A protein surface that mixes oily patches with charged groups sets its partner a double problem: covering the hydrocarbon without stranding a charge away from water. The site studied here, on a DUF4440 domain-containing protein from Pseudomonadota, was such a surface, and its partner was an 89-residue minibinder.

Target sequence: MDDRQTIVRANVLKAAVEDLLNNRQLSVEEAMDRHFSPDFRQCTNGFREDRTAVSERIVQLREDLQHATFVVRDEFCCGNRYAQRHTIALAMRHGPALALNVYVFAERDADGRFLWIDEAVHPAAVA

Starting binder: DELIRGVRAILRLLFRFSTESFPLKVTFKSKSGEEINLEIRRIPGRPEAVEVTMEIGGKTYTFILKDYRKEFDELVEKIRKIYEEVKRQ

The predicted pose of the binder on its target:
Amino acid sequence: MDDRQTIVRANVLKAAVEDLLNNRQLSVEEAMDRHFSPDFRQCTNGFREDRTAVSERIVQLREDLQHATFVVRDEFCCGNRYAQRHTIALAMRHGPALALNVYVFAERDADGRFLWIDEAVHPAAVA
Amino acid sequence: DELIRGVRAILRLLFRFSTESFPLKVTFKSKSGEEINLEIRRIPGRPEAVEVTMEIGGKTYTFILKDYRKEFDELVEKIRKIYEEVKRQ
């Protein structure tokens, strides 16, 4: 019989990261507007960035990145609260590839855009 | 040859995330076969500080960063200058 420990897989953060890093049809600002609130803030390993700082960092990353491969490991939604775990592999135009393990807590607004993301990130491999 | 762009890009990512994943070893190769090997280590008791050891052209350079996030640009500039000096040889 159906067992209901169904993990809802909406791929919400994956869609956002795909648009930010891999979708050359969008500017970074267009990708940000699609997935993040105008007041978006991010905290990564204790370091806070406002929306402008995030956007500037992604513009810079796009210049050095060939492709990002994003694999969702866990994803949960409860109301506006969001939790997710993933790995991401960054194929760089210059230098070795990076694989990162990422753990995410976040909140989304009524339109489904991220209001804030709080994440822990550590390298899985450098090669 | 954009070897230093690769160094900057990779270090920017690594230095943003966490020192708990150190030590890390990273190798950069240019199209002409030049190789920069970096090893990045935590300094016990100082979570903001790192030691970077660079090997290039048979020579070894050591950098101590008291706050690696604030000193990132200086480190990359030092690496670039050493690389250019070795390349002239």
């Amino acid at each position: 019989m159906d067992d209901r420990q169904t993990i809802v897989r909406a791929n919400v953060l994956k869609a956002a990261v795909e648009d930010l890093l891999n979708n050359r049809q969008l500017s970074v600002e267009e990708a940000m507007d699609r997935h993040f609130s105008p007041d978006f803030r991010q905290c990564t390993n204790g370091f806070r960035e406002d929306r402008t700082a995030v956007s500037e960092r992604i513009v810079q990353l796009r210049e050095d990145l060939q492709h990002a491969t994003f694999v969702v490991r866990d994803e949960f939604c409860c109301g506006n609260r969001y939790a997710q775990r993933h790995t991401i592999a960054l194929a760089m135009r210059h230098g070795p590839a990076l694989a990162l393990n990422v753990y995410v807590f976040a909140e989304r607004d009524a339109d489904g855009r991220f209001l804030w993301i709080d994440e822990a990130v550590h390298p899985a491999a450098v090669a | 040859d954009e070897l230093i762009r690769g160094v900057r890009a990779i270090l920017r990512l690594l230095f943003r995330f966490s020192t708990e994943s150190f030590p890390l070893k990273v190798t950069f190769k240019s199209k002409s076969g030049e190789e920069i090997n970096l090893e990045i280590r935590r300094i016990p008791g100082r979570p903001e500080a790192v030691e970077v050891t660079m090997e290039i052209g048979g020579k070894t350079y050591t950098f101590i960063l008291k706050d690696y996030r604030k000193e990132f640009d200086e480190l990359v500039e030092k690496i670039r200058k050493i690389y250019e000096e070795v390349k002239r040889q």

The binder's first helix lay against the target's nonpolar L61, L90, M92 and L98, with the target's charged E49, R57 and D64 nearby. The loop after that helix reached target L100, V121 and P123. All structures and binding outcomes here were predicted by a model, and none was measured in an assay. Every swap was made in the binder, on the running best, and was carried forward only where stated.

## Mutant 1: L13K

L13K was predicted to weaken binding greatly. Binder L13, on the first helix, had nestled among target L61, L90, M92 and L98, and with lysine there the model found no reliable pose. Burying a charge among these nonpolar side chains probably cost too much.

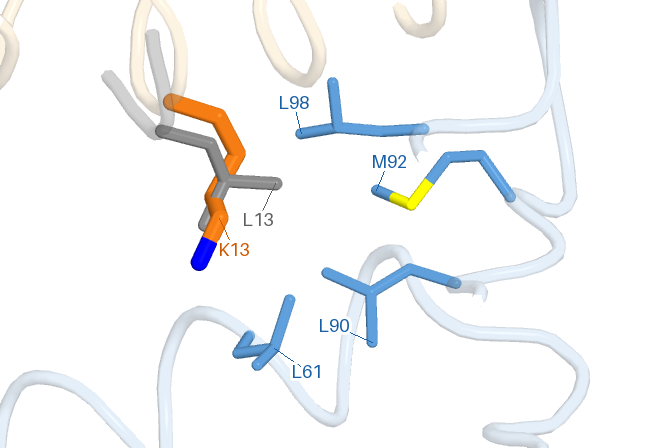
L13K beside target L61, L90, M92 and L98, with the old side chain gray, the new one orange and target residues blue. In every panel, a dashed line is a polar contact in that particular model; the text follows the consensus of the predictions, so the two can differ.

## Mutant 2: R16S

Per the model, binding after R16S moved downward. Binder R16, on the same helix, had hydrogen-bonded to target T44, formed a salt bridge with E49 and leaned against R57 despite their like charges. Serine only grazed T44 and R57, and binder L13 lost touch with target L61. Arginine's reach and pairing apparently outweighed the repulsion.

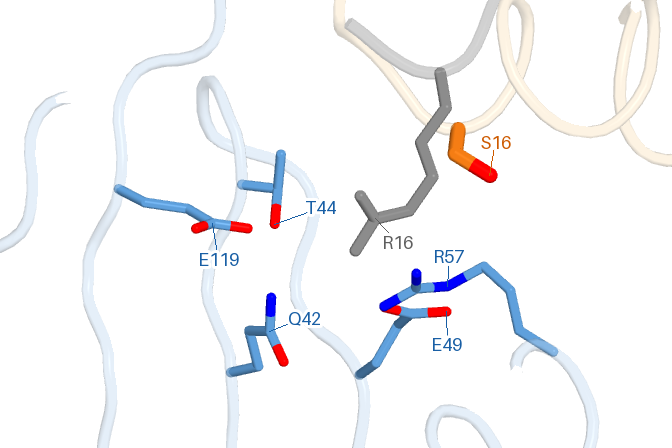
R16S with target T44, E49 and R57.

## Mutant 3: F17L

Against the running best, the F17L variant won on predicted affinity by a wide margin and took its place. In the binder's loop, F17 had contacted target T44, L100 and V121, whereas leucine settled against V121 and P123. A backbone hydrogen bond to target N45 passed from binder residue 17 to R16. The smaller side chain may have let the loop sit more comfortably while remaining nonpolar.

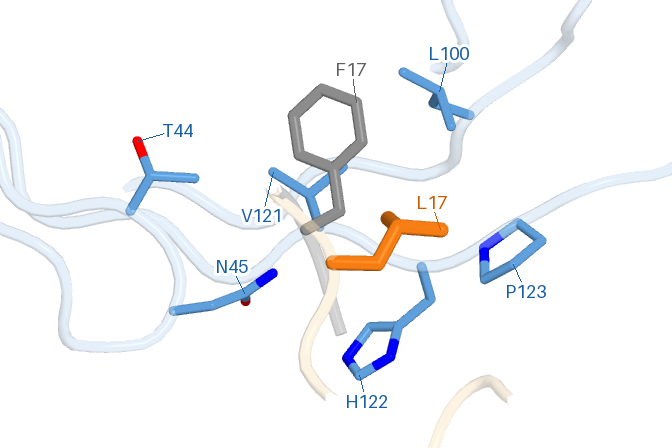
F17L with target T44, N45, L100, V121 and P123.

## Mutant 4: I10H/L13I/K70E/V76I

I10H/L13I/K70E/V76I strengthened predicted binding, and all four swaps were carried forward. On the first helix, H10 kept isoleucine's contacts with target M92, P96 and L98, added G95 and hydrogen-bonded to the backbone of P96. Binder I13 retained target M92 and L98 but gave up L61 and L90. Binder positions 70 and 76, on the second helix, had no lasting target contact. The new hydrogen bond was a plausible contributor, but no swap was tested alone.

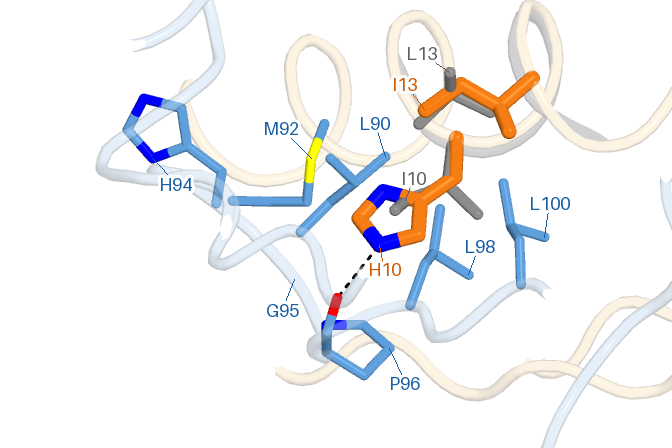
I10H and L13I with target M92, G95, P96 and L98.

## Mutant 5: G6L/L17Q/F28M/R69H

After G6L/L17Q/F28M/R69H, modelled binding fell sharply. Binder L6 gained packing against target H94, and binder H69 still met target F47. However, Q17 lost target V121, and M28, on the binder's first strand, lost target G95. A polar amide in the nonpolar patch around position 17 may have been costly, though the other swaps could have shared the blame.

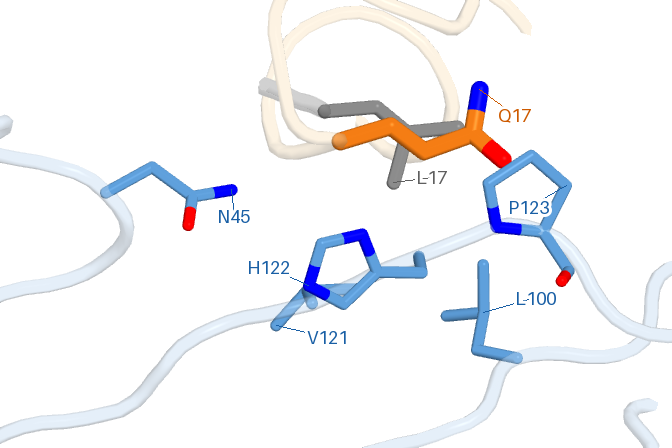
L17Q with target L100, V121 and P123.

## Mutant 6: E48G

The E48G variant lost to the running best on predicted affinity. Neither residue at this binder loop position held a steady target contact, although binder S18 lost its contact with target N45. The contacts offered little explanation, but glycine may have loosened the loop.

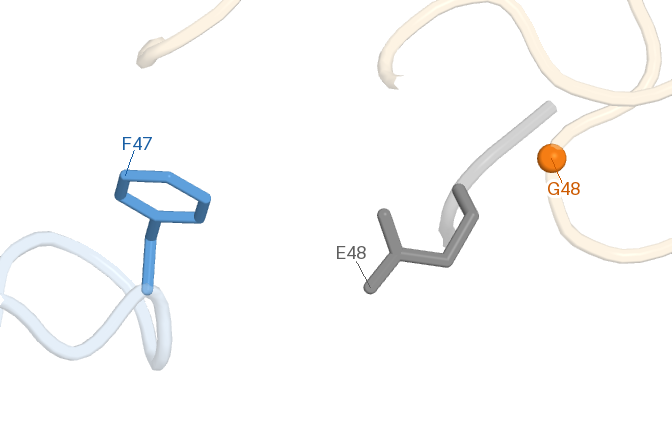
E48G with target F47.

## Mutant 7: R12Y/L17F/T27W/F28V

R12Y/L17F/T27W/F28V was predicted to weaken binding severely, and no dependable pose emerged. Binder R12 had hydrogen-bonded to target Q60, binder F28 had covered target G95 and P96, and binder T27 had only brushed P96. Restoring F17 undid an earlier favorable swap, but the starting design had docked with it, so it was unlikely to be the whole cause.

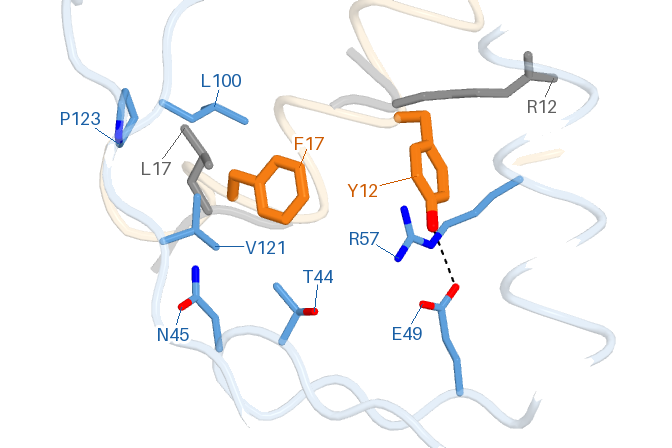
L17F and R12Y with target T44, R57, L100, V121 and P123.

## Mutant 8: E2Q/H10N/F28Y/Y68N

Per the model, binding after E2Q/H10N/F28Y/Y68N moved far downward. The complex could not be placed with confidence. Binder E2 had rested on target H94, binder H10 and F28 had shared target G95 and P96, and binder Y68 had met target F47. The asparagines probably offered too little surface to replace rings, though no swap was isolated.

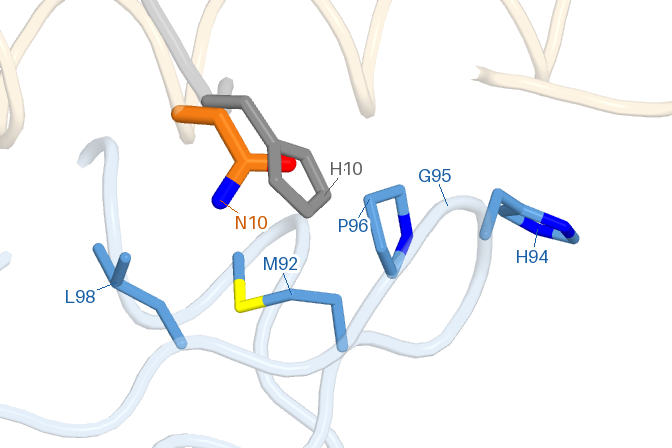
H10N with target M92, G95, P96 and L98.

## Mutant 9: R5E/I13H/S21D/I40V

The R5E/I13H/S21D/I40V variant lost heavily on computed affinity. Reversing the charge at binder position 5 removed a salt bridge to target D64. Binder H13 left target M92 and L98 for Q60, L61 and a hydrogen bond to D64. Binder D21 let go of target P123, while binder position 40 stayed out of contact. The new hydrogen bond seemed poor payment for the lost ion pair and nonpolar packing.

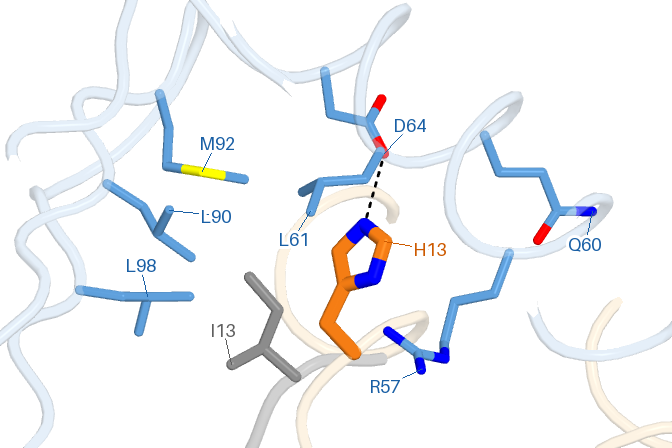
I13H with target Q60, L61, D64, M92 and L98.

## Mutant 10: E2L/A9I/F15Y/S18T

E2L/A9I/F15Y/S18T greatly weakened predicted binding. On the first helix, A9 had touched only target D64, whereas isoleucine also reached Q60, L61 and E63. Binder L2 and T18 merely skimmed target H94 and N45, respectively, and binder Y15 lost a faint contact with target F47. The salt bridge from binder R5 to target D64 and the hydrogen bond from binder R16 to target T44 both vanished, suggesting that added bulk had displaced polar pairs.

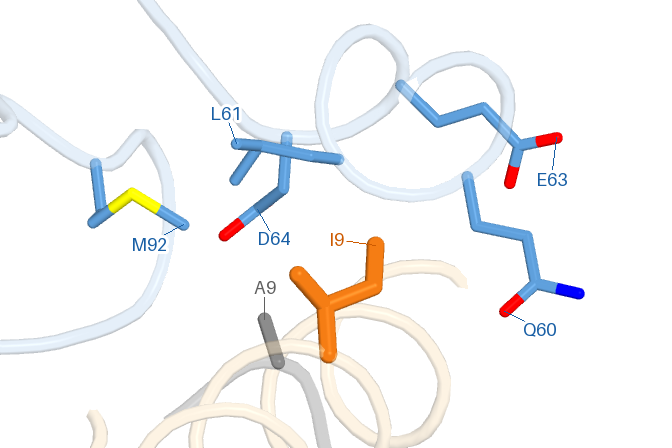
A9I with target Q60, L61, E63 and D64.

## Mutant 11: R12G/L14F/S21F/F28Y

With R12G/L14F/S21F/F28Y, modelled binding declined. Binder F14 pressed against target L98, and binder F21 spread over target L100, H122 and P123. Yet binder G12 lost target Q60, binder Y28 lost target P96, and the pose shifted, separating binder R5 from target D64. The new aromatic packing apparently did not offset these losses.

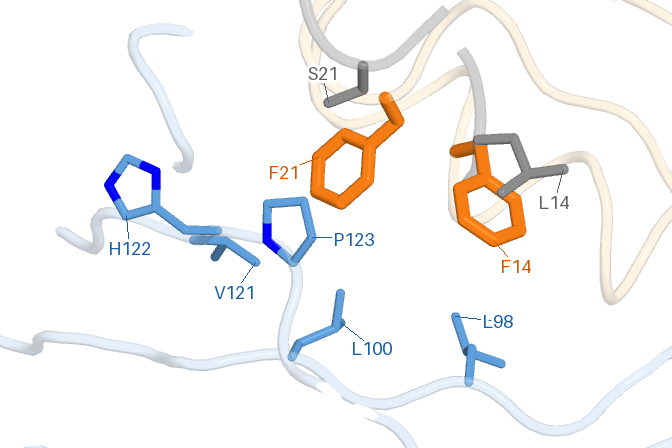
S21F and L14F with target L98, L100, H122 and P123, the old binder laid onto the new pose.

## Mutant 12: R42W

Against the running best, the R42W variant lost on predicted affinity. This binder loop position made no stable contact with the target as either arginine or tryptophan, so the contacts left the decline unexplained.

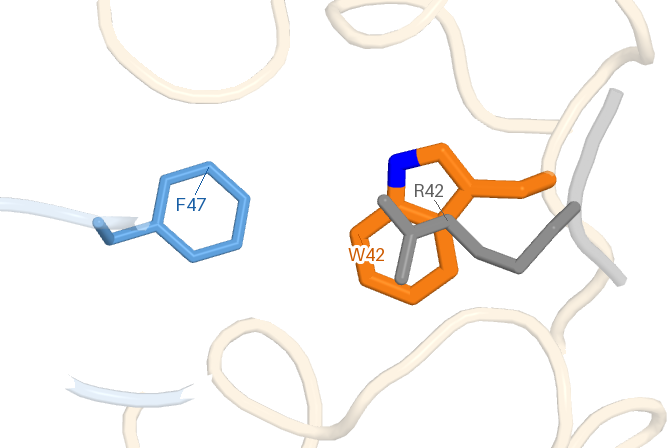
R42W with target F47.

## Mutant 13: L24V

L24V weakened predicted binding. Binder L24, on the first strand, had just reached target P123, and the shorter valine did not. So faint a contact explained little, and a change in the binder's own packing may have mattered as well.

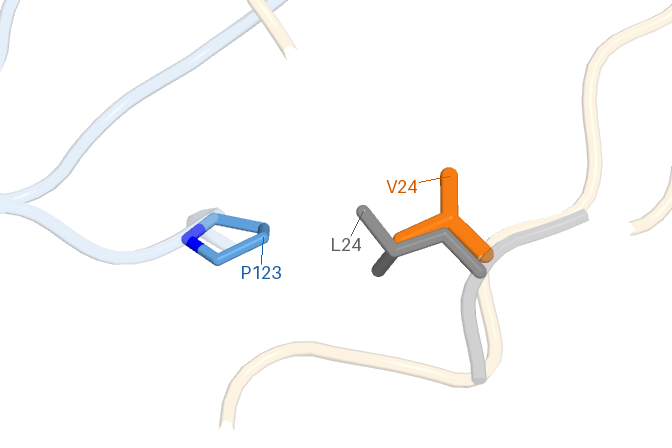
L24V with target P123.

## Mutant 14: E2Q/R5Q/R16G/R69I

Per the model, binding after E2Q/R5Q/R16G/R69I dropped steeply. Binder G16 kept only the backbone hydrogen bond to target N45, giving up T44, E49 and R57. Binder Q5 lost the salt bridge to target D64, and Q2 scarcely reached target H94. Binder I69 still met target F47, but the pose shifted. Stripping the helix of these ion pairs probably unseated it, consistent with R16S.

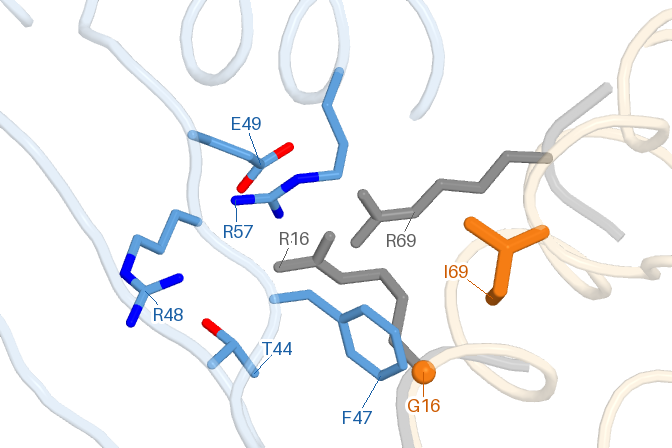
R16G and R69I with target T44, F47, E49 and R57.

## Mutant 15: A9V/R16I/S21L/F28K

The A9V/R16I/S21L/F28K variant fell far behind on predicted affinity and yielded no trustworthy pose. Isoleucine could not reproduce the polar bonds from binder R16 to target T44 and E49, and lysine put a charge where binder F28 had covered target G95 and P96. Either could have hurt, as could the added bulk at binder positions 9 and 21.

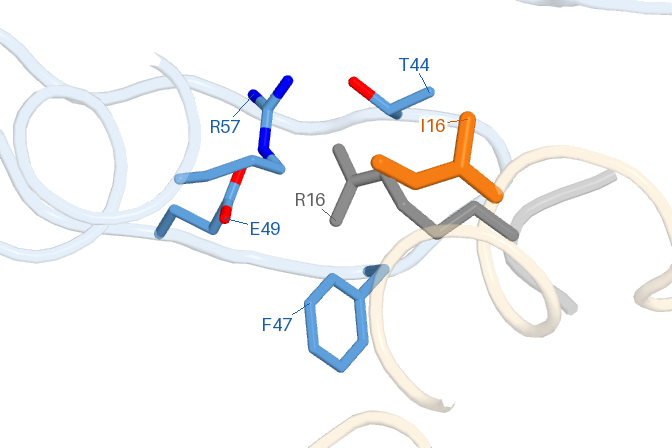
R16I with target T44, E49 and R57.

## Mutant 16: A9I/S18Y/R42V/E48I

A9I/S18Y/R42V/E48I was predicted to weaken binding. Binder I9 again extended to target Q60 and L61, while binder R5 switched its salt bridge from target D64 to E63. Binder H10 lost target M92 and its hydrogen bond to P96. Binder Y18 kept target N45, and binder positions 42 and 48 remained out of contact. Both mutants carrying A9I had lost the D64 salt bridge, hinting at crowding, although neither isolated the swap.

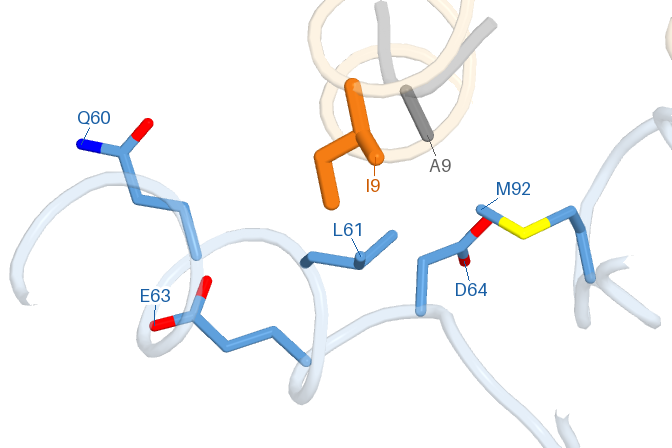
A9I with target Q60, L61, E63, D64 and M92.

## Mutant 17: F28I

Per the model, binding after F28I moved neither up nor down appreciably, and the running best was retained. Isoleucine kept target G95 but lost P96, as did nearby binder V26. Binder S18 lost target N45, while binder L17 gained target H122. An aromatic ring therefore seemed dispensable on this strand when another nonpolar side chain replaced it.

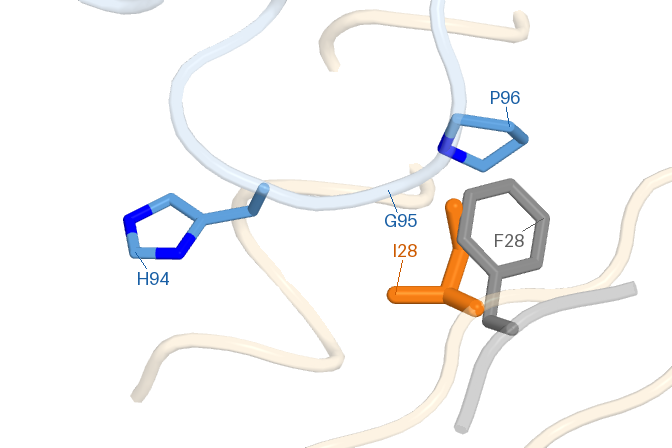
F28I with target H94, G95 and P96.

## Mutant 18: A9L/R12W/F15W/V26P

The A9L/R12W/F15W/V26P variant lost by a wide margin on predicted affinity, with no credible pose. Larger side chains replaced binder A9, R12 and F15, which had faced target D64, Q60 and F47, respectively. Proline replaced binder V26, beside target P96, removing a backbone NH from the strand. Crowding and strand distortion were both possible causes.

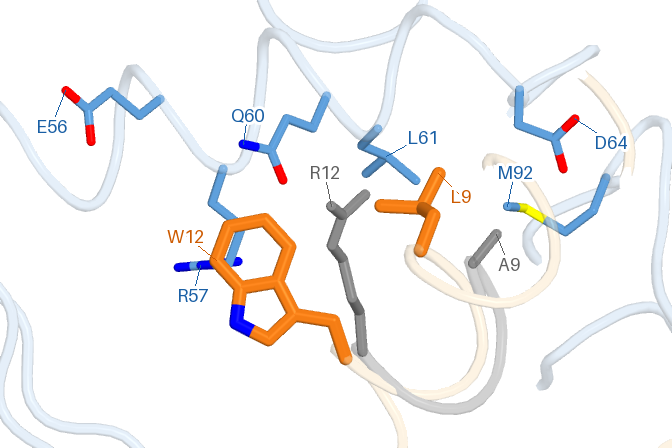
A9L and R12W with target R57, Q60, L61 and D64.

## Mutant 19: R5Q/R16K/S21N/T27I

R5Q/R16K/S21N/T27I sharply weakened predicted binding. Binder K16 preserved the salt bridge to target E49 but not the hydrogen bond to T44. Binder Q5 traded the salt bridge to target D64 for a hydrogen bond to H94. Binder N21 added target H122, and binder I27 only brushed target P96, as threonine had. Arginine's guanidinium group may have mattered at position 5, position 16 or both.

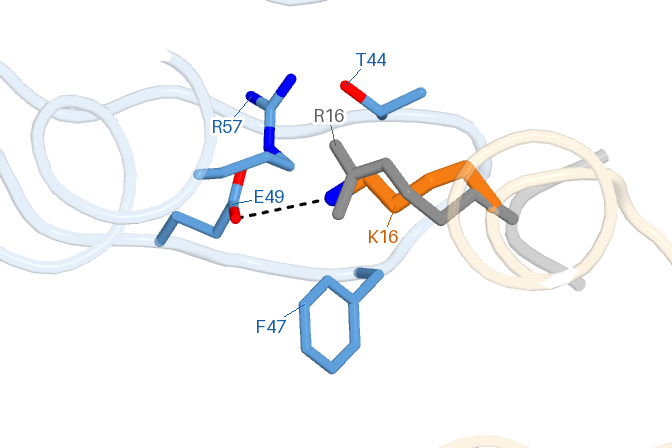
R16K with target T44, E49 and R57.

## What the site asked of a binder

The best design was mutant 4, which carried I10H/L13I/F17L/K70E/V76I. Its modelled interface was confident, and its predicted binding was far better than that of the start.

Final binder: DELIRGVRAHLRILFRLSTESFPLKVTFKSKSGEEINLEIRRIPGRPEAVEVTMEIGGKTYTFILKDYREEFDELIEKIRKIYEEVKRQ

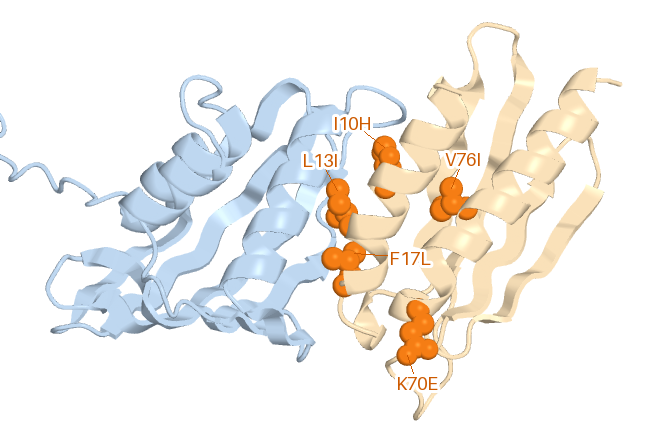
The whole final complex, with the target pale blue, the binder pale orange and side chains that differ from the start as orange spheres.

The predictions favored a nonpolar center with well-placed polar partners around it. Single swaps gave the firmest evidence: binder position 13 needed an uncharged side chain, leucine or isoleucine here, against target M92 and L98. Position 17 preferred leucine to phenylalanine against target V121 and P123, and position 16 favored arginine, reaching target T44 and E49. Position 28, by the target's G95 and P96, accepted phenylalanine or isoleucine.

Combined swaps gave weaker support for binder H10 bonding to the backbone of target P96, binder R5 pairing with target D64, binder R12 bonding to target Q60, and a small residue at binder position 9. The predictions argued against burying charge in the nonpolar patch, shortening the interface arginines, or adding bulk at the expense of polar pairs. They also counselled care at binder L24, R42 and E48, where single swaps lowered predicted binding despite little or no contact with the target.